# Mutating an antibody Fv against a single-stranded DNA-binding protein

The binder covered a patch of strands and adjoining loops on a single-stranded DNA-binding protein from the Terrabacteria group, a surface mixing hydrophobic side chains with several lysines. All structures and binding effects described here were computed, not measured.

Target: MMNEVVLVGRLTKDPEVVTTENNKKRALITLAVPRKFKNVDGIYETDFIRIVLWNVIALNTKEYCKSGDLLGVKGRIQINSYKDSEENTHYSTDIIAEKITFLTSKKANDVQETIEEEE

Starting Fv: VH: QVQLQESGPGLVKPSETLSLTCSISGVSVNDALGSWIRQSPGKGLEWIGYIFDEVVTEYNPSLKSRLTISVDTSKNQFSLKITSVTAADTAVYYCASAEIVGGKLEDYWGQGTPVTVSS VL: EIVLTQSPATLSVSPGGRASLSCRASQSVDDYLSWYQQKPGQAPRLVIYGASSLGTDISPRFSGSRSGTDFNLTISRMQSGDFAVYFCQQFLLLPWTFGQGTKLEIK

A model of the two together, with the target as the first chain:
């Protein structure tokens, strides 16, 4: 059995992390992923793919990434369903990140500030 | 600690296939963006392409029709094949990867392997 | 394809001096530009990434800056290990491209 999604794309905006009612950290990010084929008008379209990040993955992505940065995402598809008041079933499709690889960055982050003595 | 090492024949006959392998240690090949770069005598550096997690590839359009980059997960290696080589493919070939560690970009290169295309 | 034009082709600097190297992009690359140092017989080594961020274990004598599509690498108090060839690389648009290099040599 396999449920895997692999994406390489550019982050469309700076990540924002929220705390849910269950005290979990969540971020919703969108990757711009160009298609490798032209449409009928001869243009390479871009997919804007939404990805759900949880907990430490959300926090690290917020800390390490800015809009425009290149990310590798490994995740899974999750289908959610609910019934409305008329008993019709509705489905949503989410991509849940399981690992993010930070491939490029504009931002330098230090784990601990180290001050050079000569300047 | 991530280390990369190129291997393969240093001499290839014209019209045959150039085939190189990059061995990675310190990280899974499927968690790295594996890149190939070459440097011709007297010229600058030319990006060849990359692979991420076996399936996401990008190739330099100048080489695309002759180029295959692939992964061997069991050996923790990624490879380069260029078909129908000519003297213009004579170069030093590097494999490379990068990742963000502690908020900073870490850049890893193999030592380079010279390849000559000659009768 | 984005062309990176480096100048000068060769720069002679006395030890202890200051070097300034230029890289001009043919179109915007935002801050997605890196500088690499390459000594003979060695692979390139990352010096600056993101236009101005120091690579790991790189002396703060190295400094990068951007003005529009013009990028500069500055090296203060030149040491013997700083004399090498320097390349810029952009990684915004595929194919990723390198400048042709500036050789920094002892005066």
């Amino acid at each position: 059995m396999m449920n895997e999604v692999v994406l390489v794309g550019r982050l469309t905006k700076d990540p924002e992390v929220v705390t849910t009612e269950n005290n979990k950290k969540r971020a919703l990010i969108t990757l711009a992923v160009p298609r490798k084929f032209k449409n009928v008008d001869g243009i390479y379209e871009t997919d804007f793919i939404r990805i759900v990040l949880w907990n430490v993955i959300a926090l690290n992505t917020k800390e390490y990434c800015k809009s425009g940065d290149l990310l590798g995402v490994k995740g899974r598809i999750q289908i959610n369903s609910y019934k409305d008041s008329e008993e019709n079933t509705h489905y949503s499709t989410d991509i849940i990140a399981e690992k993010i690889t930070f491939l490029t960055s504009k931002k330098a982050n230090d784990v601990q500030e180290t001050i050079e003595e000569e300047e | 600690q991530v280390q990369l090492q190129e291997s393969g024949p240093g001499l290839v006959k014209p019209s045959e296939t150039l085939s190189l392998t990059c061995s990675i240690s310190g990280v899974s090949v499927n968690d790295a963006l594996g890149s190939w770069i070459r440097q011709s005598p007297g010229k600058g550096l030319e990006w060849i392409g990359y692979i991420f997690d076996e399936v996401v590839t990008e190739y330099n359009p100048s080489l695309k029709s002759r180029l295959t980059i692939s992964v061997d997960t069991s050996k923790n290696q990624f490879s380069l094949k260029i078909t129908s080589v000519t003297a213009a493919d004579t170069a030093v070939y590097y494999c490379a990867s990068a990742e963000i560690v502690g908020g900073k970009l870490e850049d890893y290169w193999g030592q380079g392997t010279p390849v000559t295309v000659s009768s | 394809e984005i062309v990176l034009t480096q100048s000068p082709a060769t720069l002679s600097v006395s030890p202890g001096g200051r070097a300034s190297l230029s890289c001009r992009a043919s179109q915007s690359v935002d801050d997605y530009l890196s500088w690499y140092q390459q000594k003979p017989g060695q692979a390139p080594r990352l010096v600056i990434y993101g236009a101005s961020s120091l690579g790991t274990d790189i002396s703060p004598r190295f400094s990068g800056s951007r003005s529009g599509t013009d990028f500069n690498l500055t090296i203060s108090r030149m040491q013997s290990g700083d004399f090498a060839v320097y390349f810029c690389q952009q990684f915004l648009l595929l194919p990723w491209t390198f400048g042709q290099g500036t050789k920094l040599e002892i005066k």

HC and LC mark the binder's heavy and light chains, each numbered sequentially; residues without either label belong to the target. Each round mutated the best design so far, called the parent.

## Round 1: HC F52I/G103D

Against the parent, HC F52I/G103D was predicted to make a far poorer binder. No reliable pose emerged. HC Phe52 in CDR-H2 had rested on Val6, Val8, Gly72, Lys74 and Thr101, a spread that isoleucine may be too small to cover. HC Gly103 had hydrogen-bonded to Asn109, backbone to backbone. Either mutation could have been responsible.

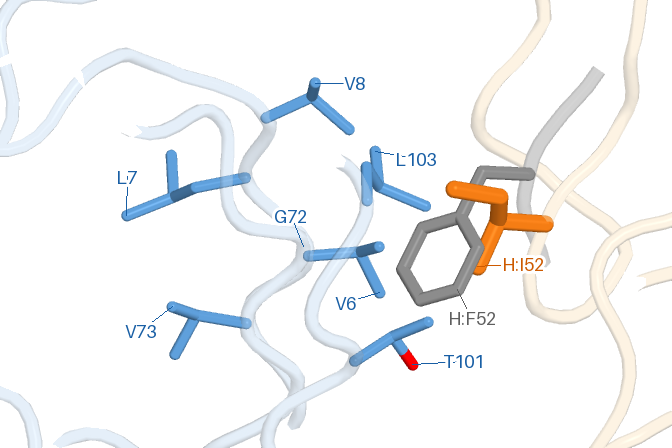
HC F52I near Val6, Val8 and Thr101, with the old side chain gray, the new one orange and target residues blue. These views use one predicted model apiece and draw its polar contacts as dashes; the text follows the consensus of the predictions, so the two can differ.

## Round 2: HC Y50G/I100H/G102R, LC D31I

With these mutations, the binder was expected to grip far more loosely than the parent. HC Ile100 had packed against Phe102 and LC Asp31 against Lys106, while HC Tyr50 and HC Gly102 only grazed the target. The variant could not be placed confidently, leaving the cause unresolved.

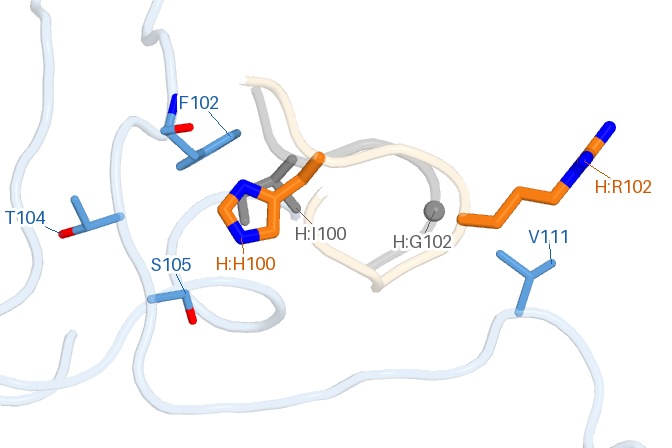
HC I100H/G102R laid onto the parent's pose, near Phe102, Ser105 and Val111.

## Round 3: HC D31T/Y50I/I100V, LC D30G

The model suggested that this set severely hindered recognition. It gave no dependable pose. HC Asp31 had formed salt bridges with Lys74 and Lys99, and LC Asp30 with Lys106, so removing both negative charges plausibly hurt, although the two accompanying mutations may have contributed.

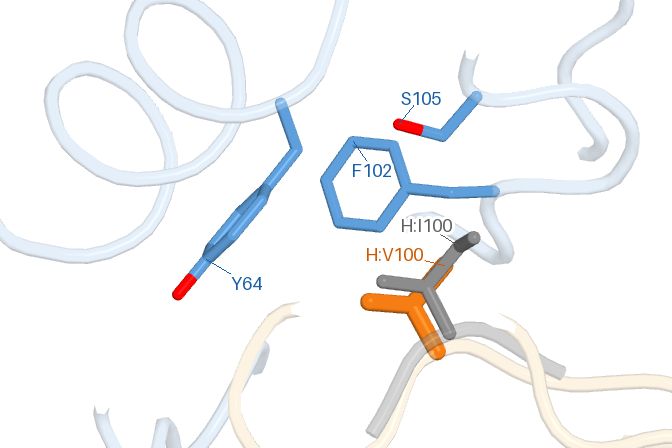
HC I100V near Tyr64, Phe102 and Ser105.

## Round 4: HC N30L/G103N, LC Y32W/Y49F

These mutations were predicted to leave a much poorer binder. Its placement was uncertain. LC Tyr32 in CDR-L1 had hydrogen-bonded along Ser67, Gly68 and Asp69 and packed against Lys106. Tryptophan, bulkier and lacking the hydroxyl, may not have fitted, but its effect was not isolated.

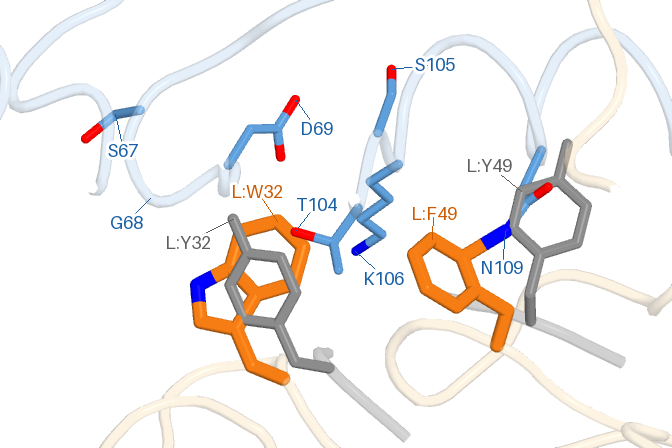
LC Y32W/Y49F near Gly68, Asp69, Ser105 and Lys106.

## Round 5: HC T57K, LC S53N

Once this pair was in place, the predicted grip was about as tight as the parent's. HC Lys57 kept threonine's hydrogen bond to Lys36, which used the binder's backbone. LC Asn53 bonded to the Lys106 backbone and packed on Ala108, both only brushed by serine. The added contacts brought no evident gain, and the parent stayed.

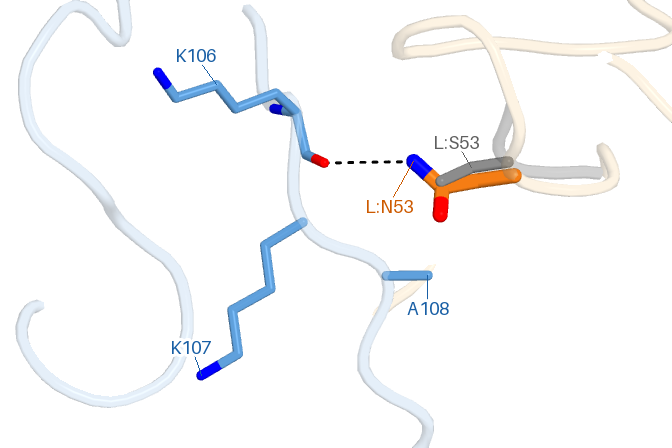
LC S53N near Lys106, Lys107 and Ala108.

## Round 6: HC N30Q/D53M, LC S53D/W96Q

The model suggested that these mutations greatly impaired recognition. HC Asp53 had paired with Lys74, and LC Trp96 had packed on Leu70, a hydrophobic contact less suited to glutamine. Without a trustworthy pose, no single mutation could be blamed.

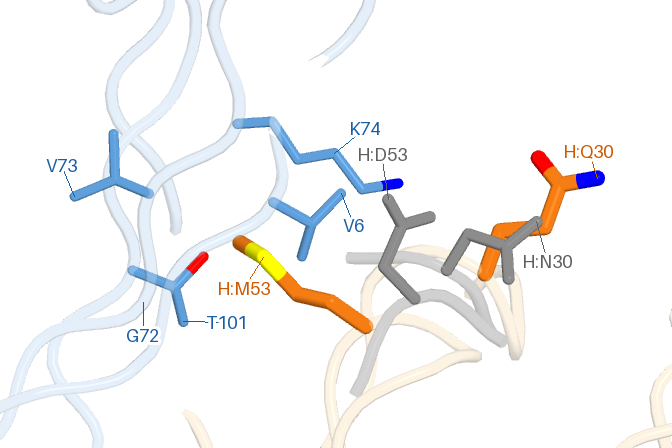
HC N30Q/D53M near Val6, Lys74 and Thr101.

## Round 7: HC E58D/I100K, LC S53N/F91M

Against the parent, this set was predicted to give a better binder, and it was carried forward. HC Lys100 in CDR-H3 kept isoleucine's packing on Phe102, added packing on Tyr64, and hydrogen-bonded to Ser105 and the Tyr64 backbone. Lysine's long hydrocarbon stem and polar tip seemed suited to this mixed surface.

HC Asp58 gained a salt bridge to Lys36, LC Asn53 bonded to the backbones of Lys106 and Ala108, and LC Met91 preserved phenylalanine's contacts with Arg10 and Thr104. The credit could not be divided.

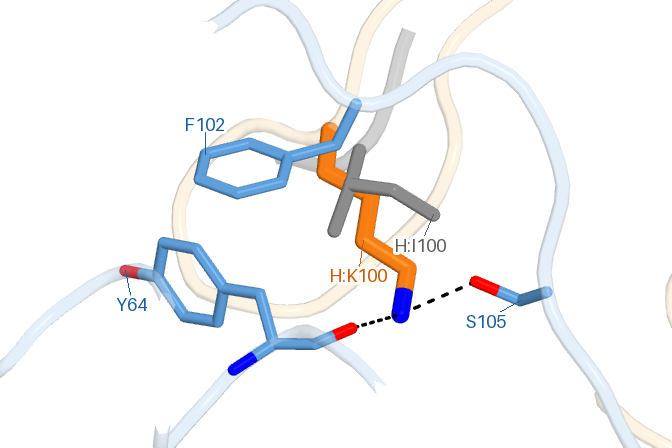
HC I100K near Tyr64, Phe102 and Ser105.

## Round 8: HC N30D/L33M/L105Y, LC Y32V

With these mutations, the binder was expected to hold the target more loosely. LC Val32 retained only the Lys106 packing, giving up tyrosine's hydrogen bonds to Gly68 and Asp69. HC Asp30 lost a backbone bond to Lys74, while HC Met33 still packed on Leu103. New contacts from HC Tyr105 to Leu103 and Thr104 apparently did not compensate.

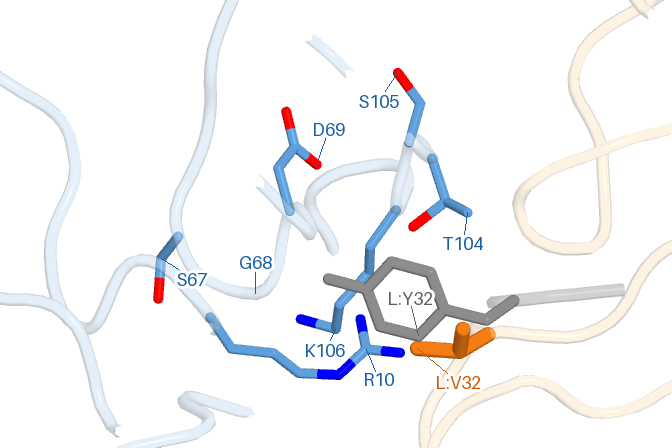
LC Y32V near Gly68, Asp69 and Lys106.

## Round 9: HC K100T/G103W/L105I, LC G50E

The model suggested that this set strongly hindered recognition. No convincing pose was found. Threonine was probably too short to reproduce the bonds of HC Lys100. Side chains also replaced two glycines, including LC Gly50, whose backbone had bonded to Lys107, so crowding was another possibility.

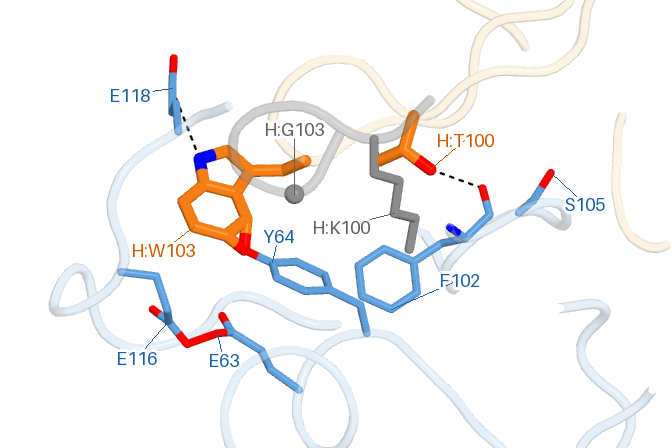
HC K100T/G103W near Tyr64, Phe102 and Ser105.

## Round 10: LC Y32A/L92F

LC Y32A/L92F was predicted to leave a far poorer binder than the parent. The pose shifted. LC Ala32 kept no steady contact where tyrosine had spanned Gly68, Asp69 and Thr104 through Lys106, and LC Phe92 lost leucine's backbone bond to Arg10. Both losses may have unsettled the light chain.

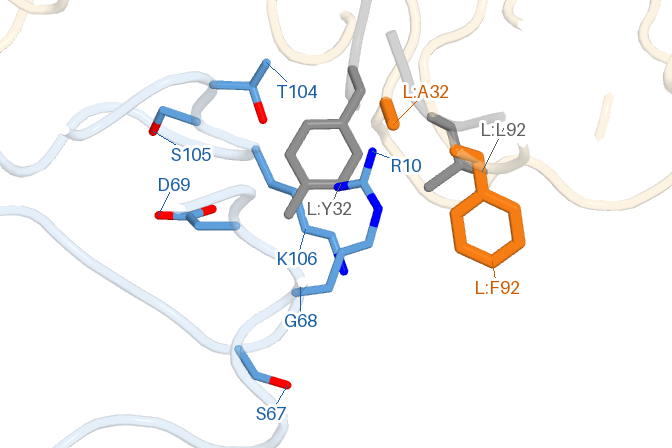
LC Y32A/L92F near Arg10, Asp69 and Thr104.

## Round 11: HC K100L, LC Y32Q

Once these mutations were made, the computed grip was much looser. HC Leu100 still packed on Phe102 but lost lysine's hydrogen bonds. LC Gln32 offered a bond to Thr104 in place of tyrosine's whole network, suggesting that polarity could not replace the ring. The salt bridge from LC Asp30 to Lys106 also disappeared.

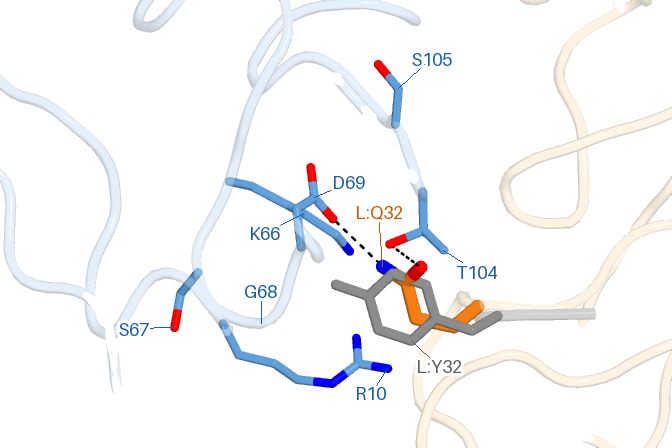
LC Y32Q near Gly68, Asp69 and Thr104.

## Round 12: HC D53G/G103S

The model suggested that HC D53G/G103S enhanced recognition, and this variant became the parent. HC Asp53 had packed on Val6 and paired with Lys74, but also sat close to the negatively charged Glu4. Glycine gave up those contacts, and relief of the repulsion may have outweighed their loss. HC Ser103 only skimmed Tyr64 and Glu113, while HC Lys100 gained a backbone bond with Phe102.

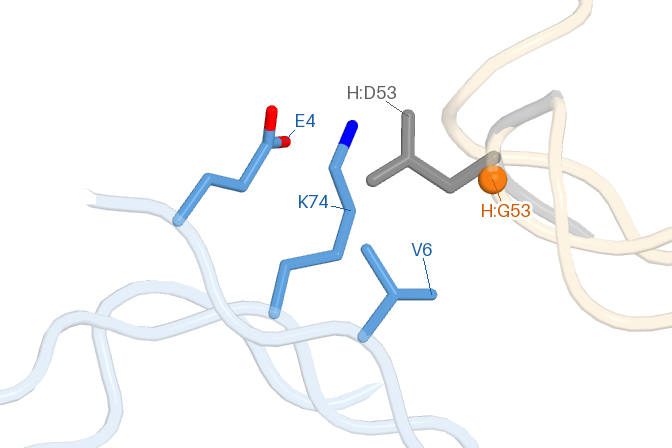
HC D53G near Glu4, Val6 and Lys74.

## Round 13: HC D31N/Y50D/A98V, LC N53G

Against the parent, these mutations were predicted to make a much poorer binder. HC Asn31 bonded to Thr101 through its backbone but, being neutral, lost the salt bridges to Lys74 and Lys99. HC Asp50 abandoned tyrosine's packing on Val8, and HC Val55 and HC Val56 lost their packing too. LC Gly53 dropped asparagine's bonds to Lys106 and Ala108. The damage was probably shared.

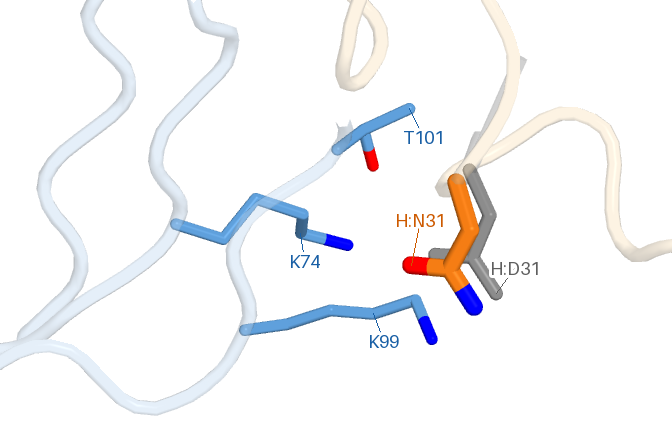
HC D31N near Lys74, Lys99 and Thr101.

## Round 14: HC D58E/E99Q

With HC D58E/E99Q, the binder was expected to grip more tightly, and both mutations were kept. HC Gln99 packed on Thr101, which glutamate had only grazed; a neutral amide may have been easier to bury there. HC position 58 returned to its starting glutamate and, like the parent's aspartate, made little contact with Lys36. HC Tyr50 lost its packing on Val8.

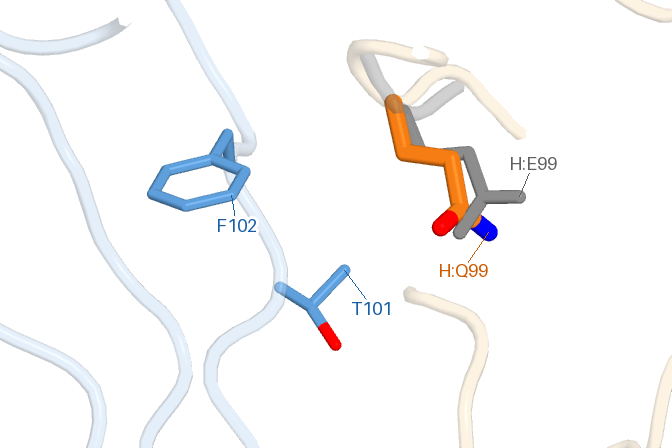
HC E99Q near Thr101 and Phe102.

## Round 15: HC S103G, LC D31S

The model suggested that this pair had little effect on recognition, so the parent was retained. HC position 103 merely brushed Tyr64 with either residue, hinting that glycine had mattered more than serine in round 12. LC Ser31 kept aspartate's packing on Lys106 but not on Lys107, and the LC Gly50 bond to Lys107 was lost without apparent cost.

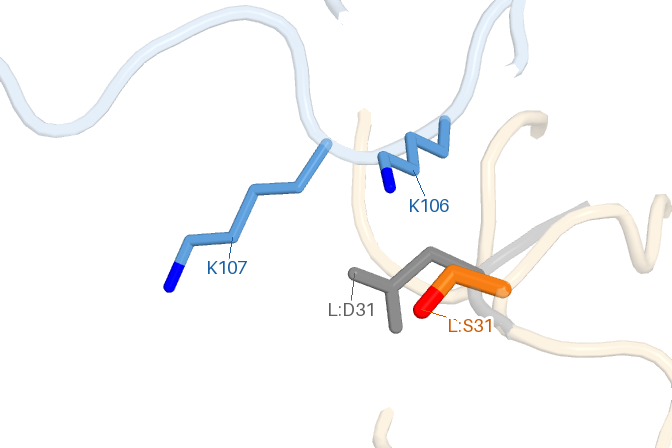
LC D31S near Lys106 and Lys107.

## Round 16: HC V55T/K100I/S103G, LC M91D

This set was predicted to leave a poorer binder than the parent. HC Ile100 packed on Tyr64 and Phe102 but could not supply lysine's side-chain hydrogen bonds, and HC Gln99 lost its packing on Thr101. The more polar HC Thr55 loosened contact with Val6. LC Asp91 kept methionine's contacts, making the heavy chain the likelier source of the decline.

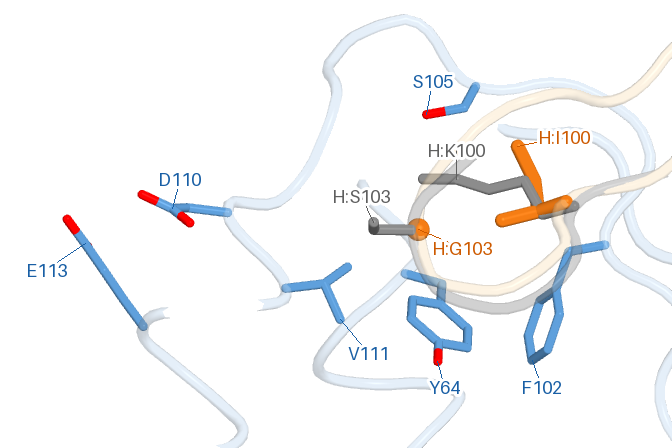
HC K100I/S103G near Tyr64, Phe102 and Ser105.

## The final design and what the target wants

The best design came from round 14 and carried HC D53G/E99Q/I100K/G103S and LC S53N/F91M. It was predicted to bind far better than the starting Fv, with a confidently modelled interface.

Final Fv: VH: QVQLQESGPGLVKPSETLSLTCSISGVSVNDALGSWIRQSPGKGLEWIGYIFGEVVTEYNPSLKSRLTISVDTSKNQFSLKITSVTAADTAVYYCASAQKVGSKLEDYWGQGTPVTVSS VL: EIVLTQSPATLSVSPGGRASLSCRASQSVDDYLSWYQQKPGQAPRLVIYGASNLGTDISPRFSGSRSGTDFNLTISRMQSGDFAVYFCQQMLLLPWTFGQGTKLEIK

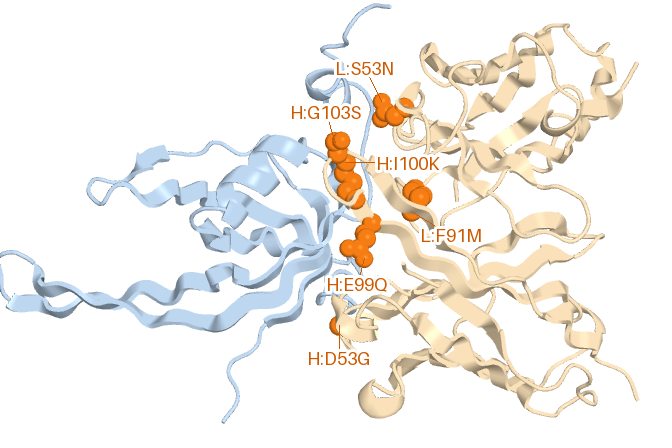
The final complex, with the target pale blue, the binder pale orange and side chains that differ from the start as orange spheres.

Mutations always came in groups, so preferences at single positions remain inferences. On the strands, the predictions favored hydrophobic cover: HC Phe52, HC Val55 and HC Val56 over the Val6 and Val8 patch, HC Leu33 on Leu103, and LC Trp96 on Leu70. They favored acids at HC 31, facing Lys74 and Lys99, and at LC 30, facing Lys106, but glycine at HC 53, near Glu4.

They also favored tyrosine at LC 32, whose ring and hydroxyl suited the stretch from Ser67 to Asp69, long, polar-tipped lysine at HC 100 between Tyr64 and Ser105, and neutral glutamine at HC 99 against Thr101. The changes to avoid, by these predictions, were replacing LC Tyr32, shortening HC Lys100, neutralizing HC Asp31, and putting anything larger than serine at HC 103.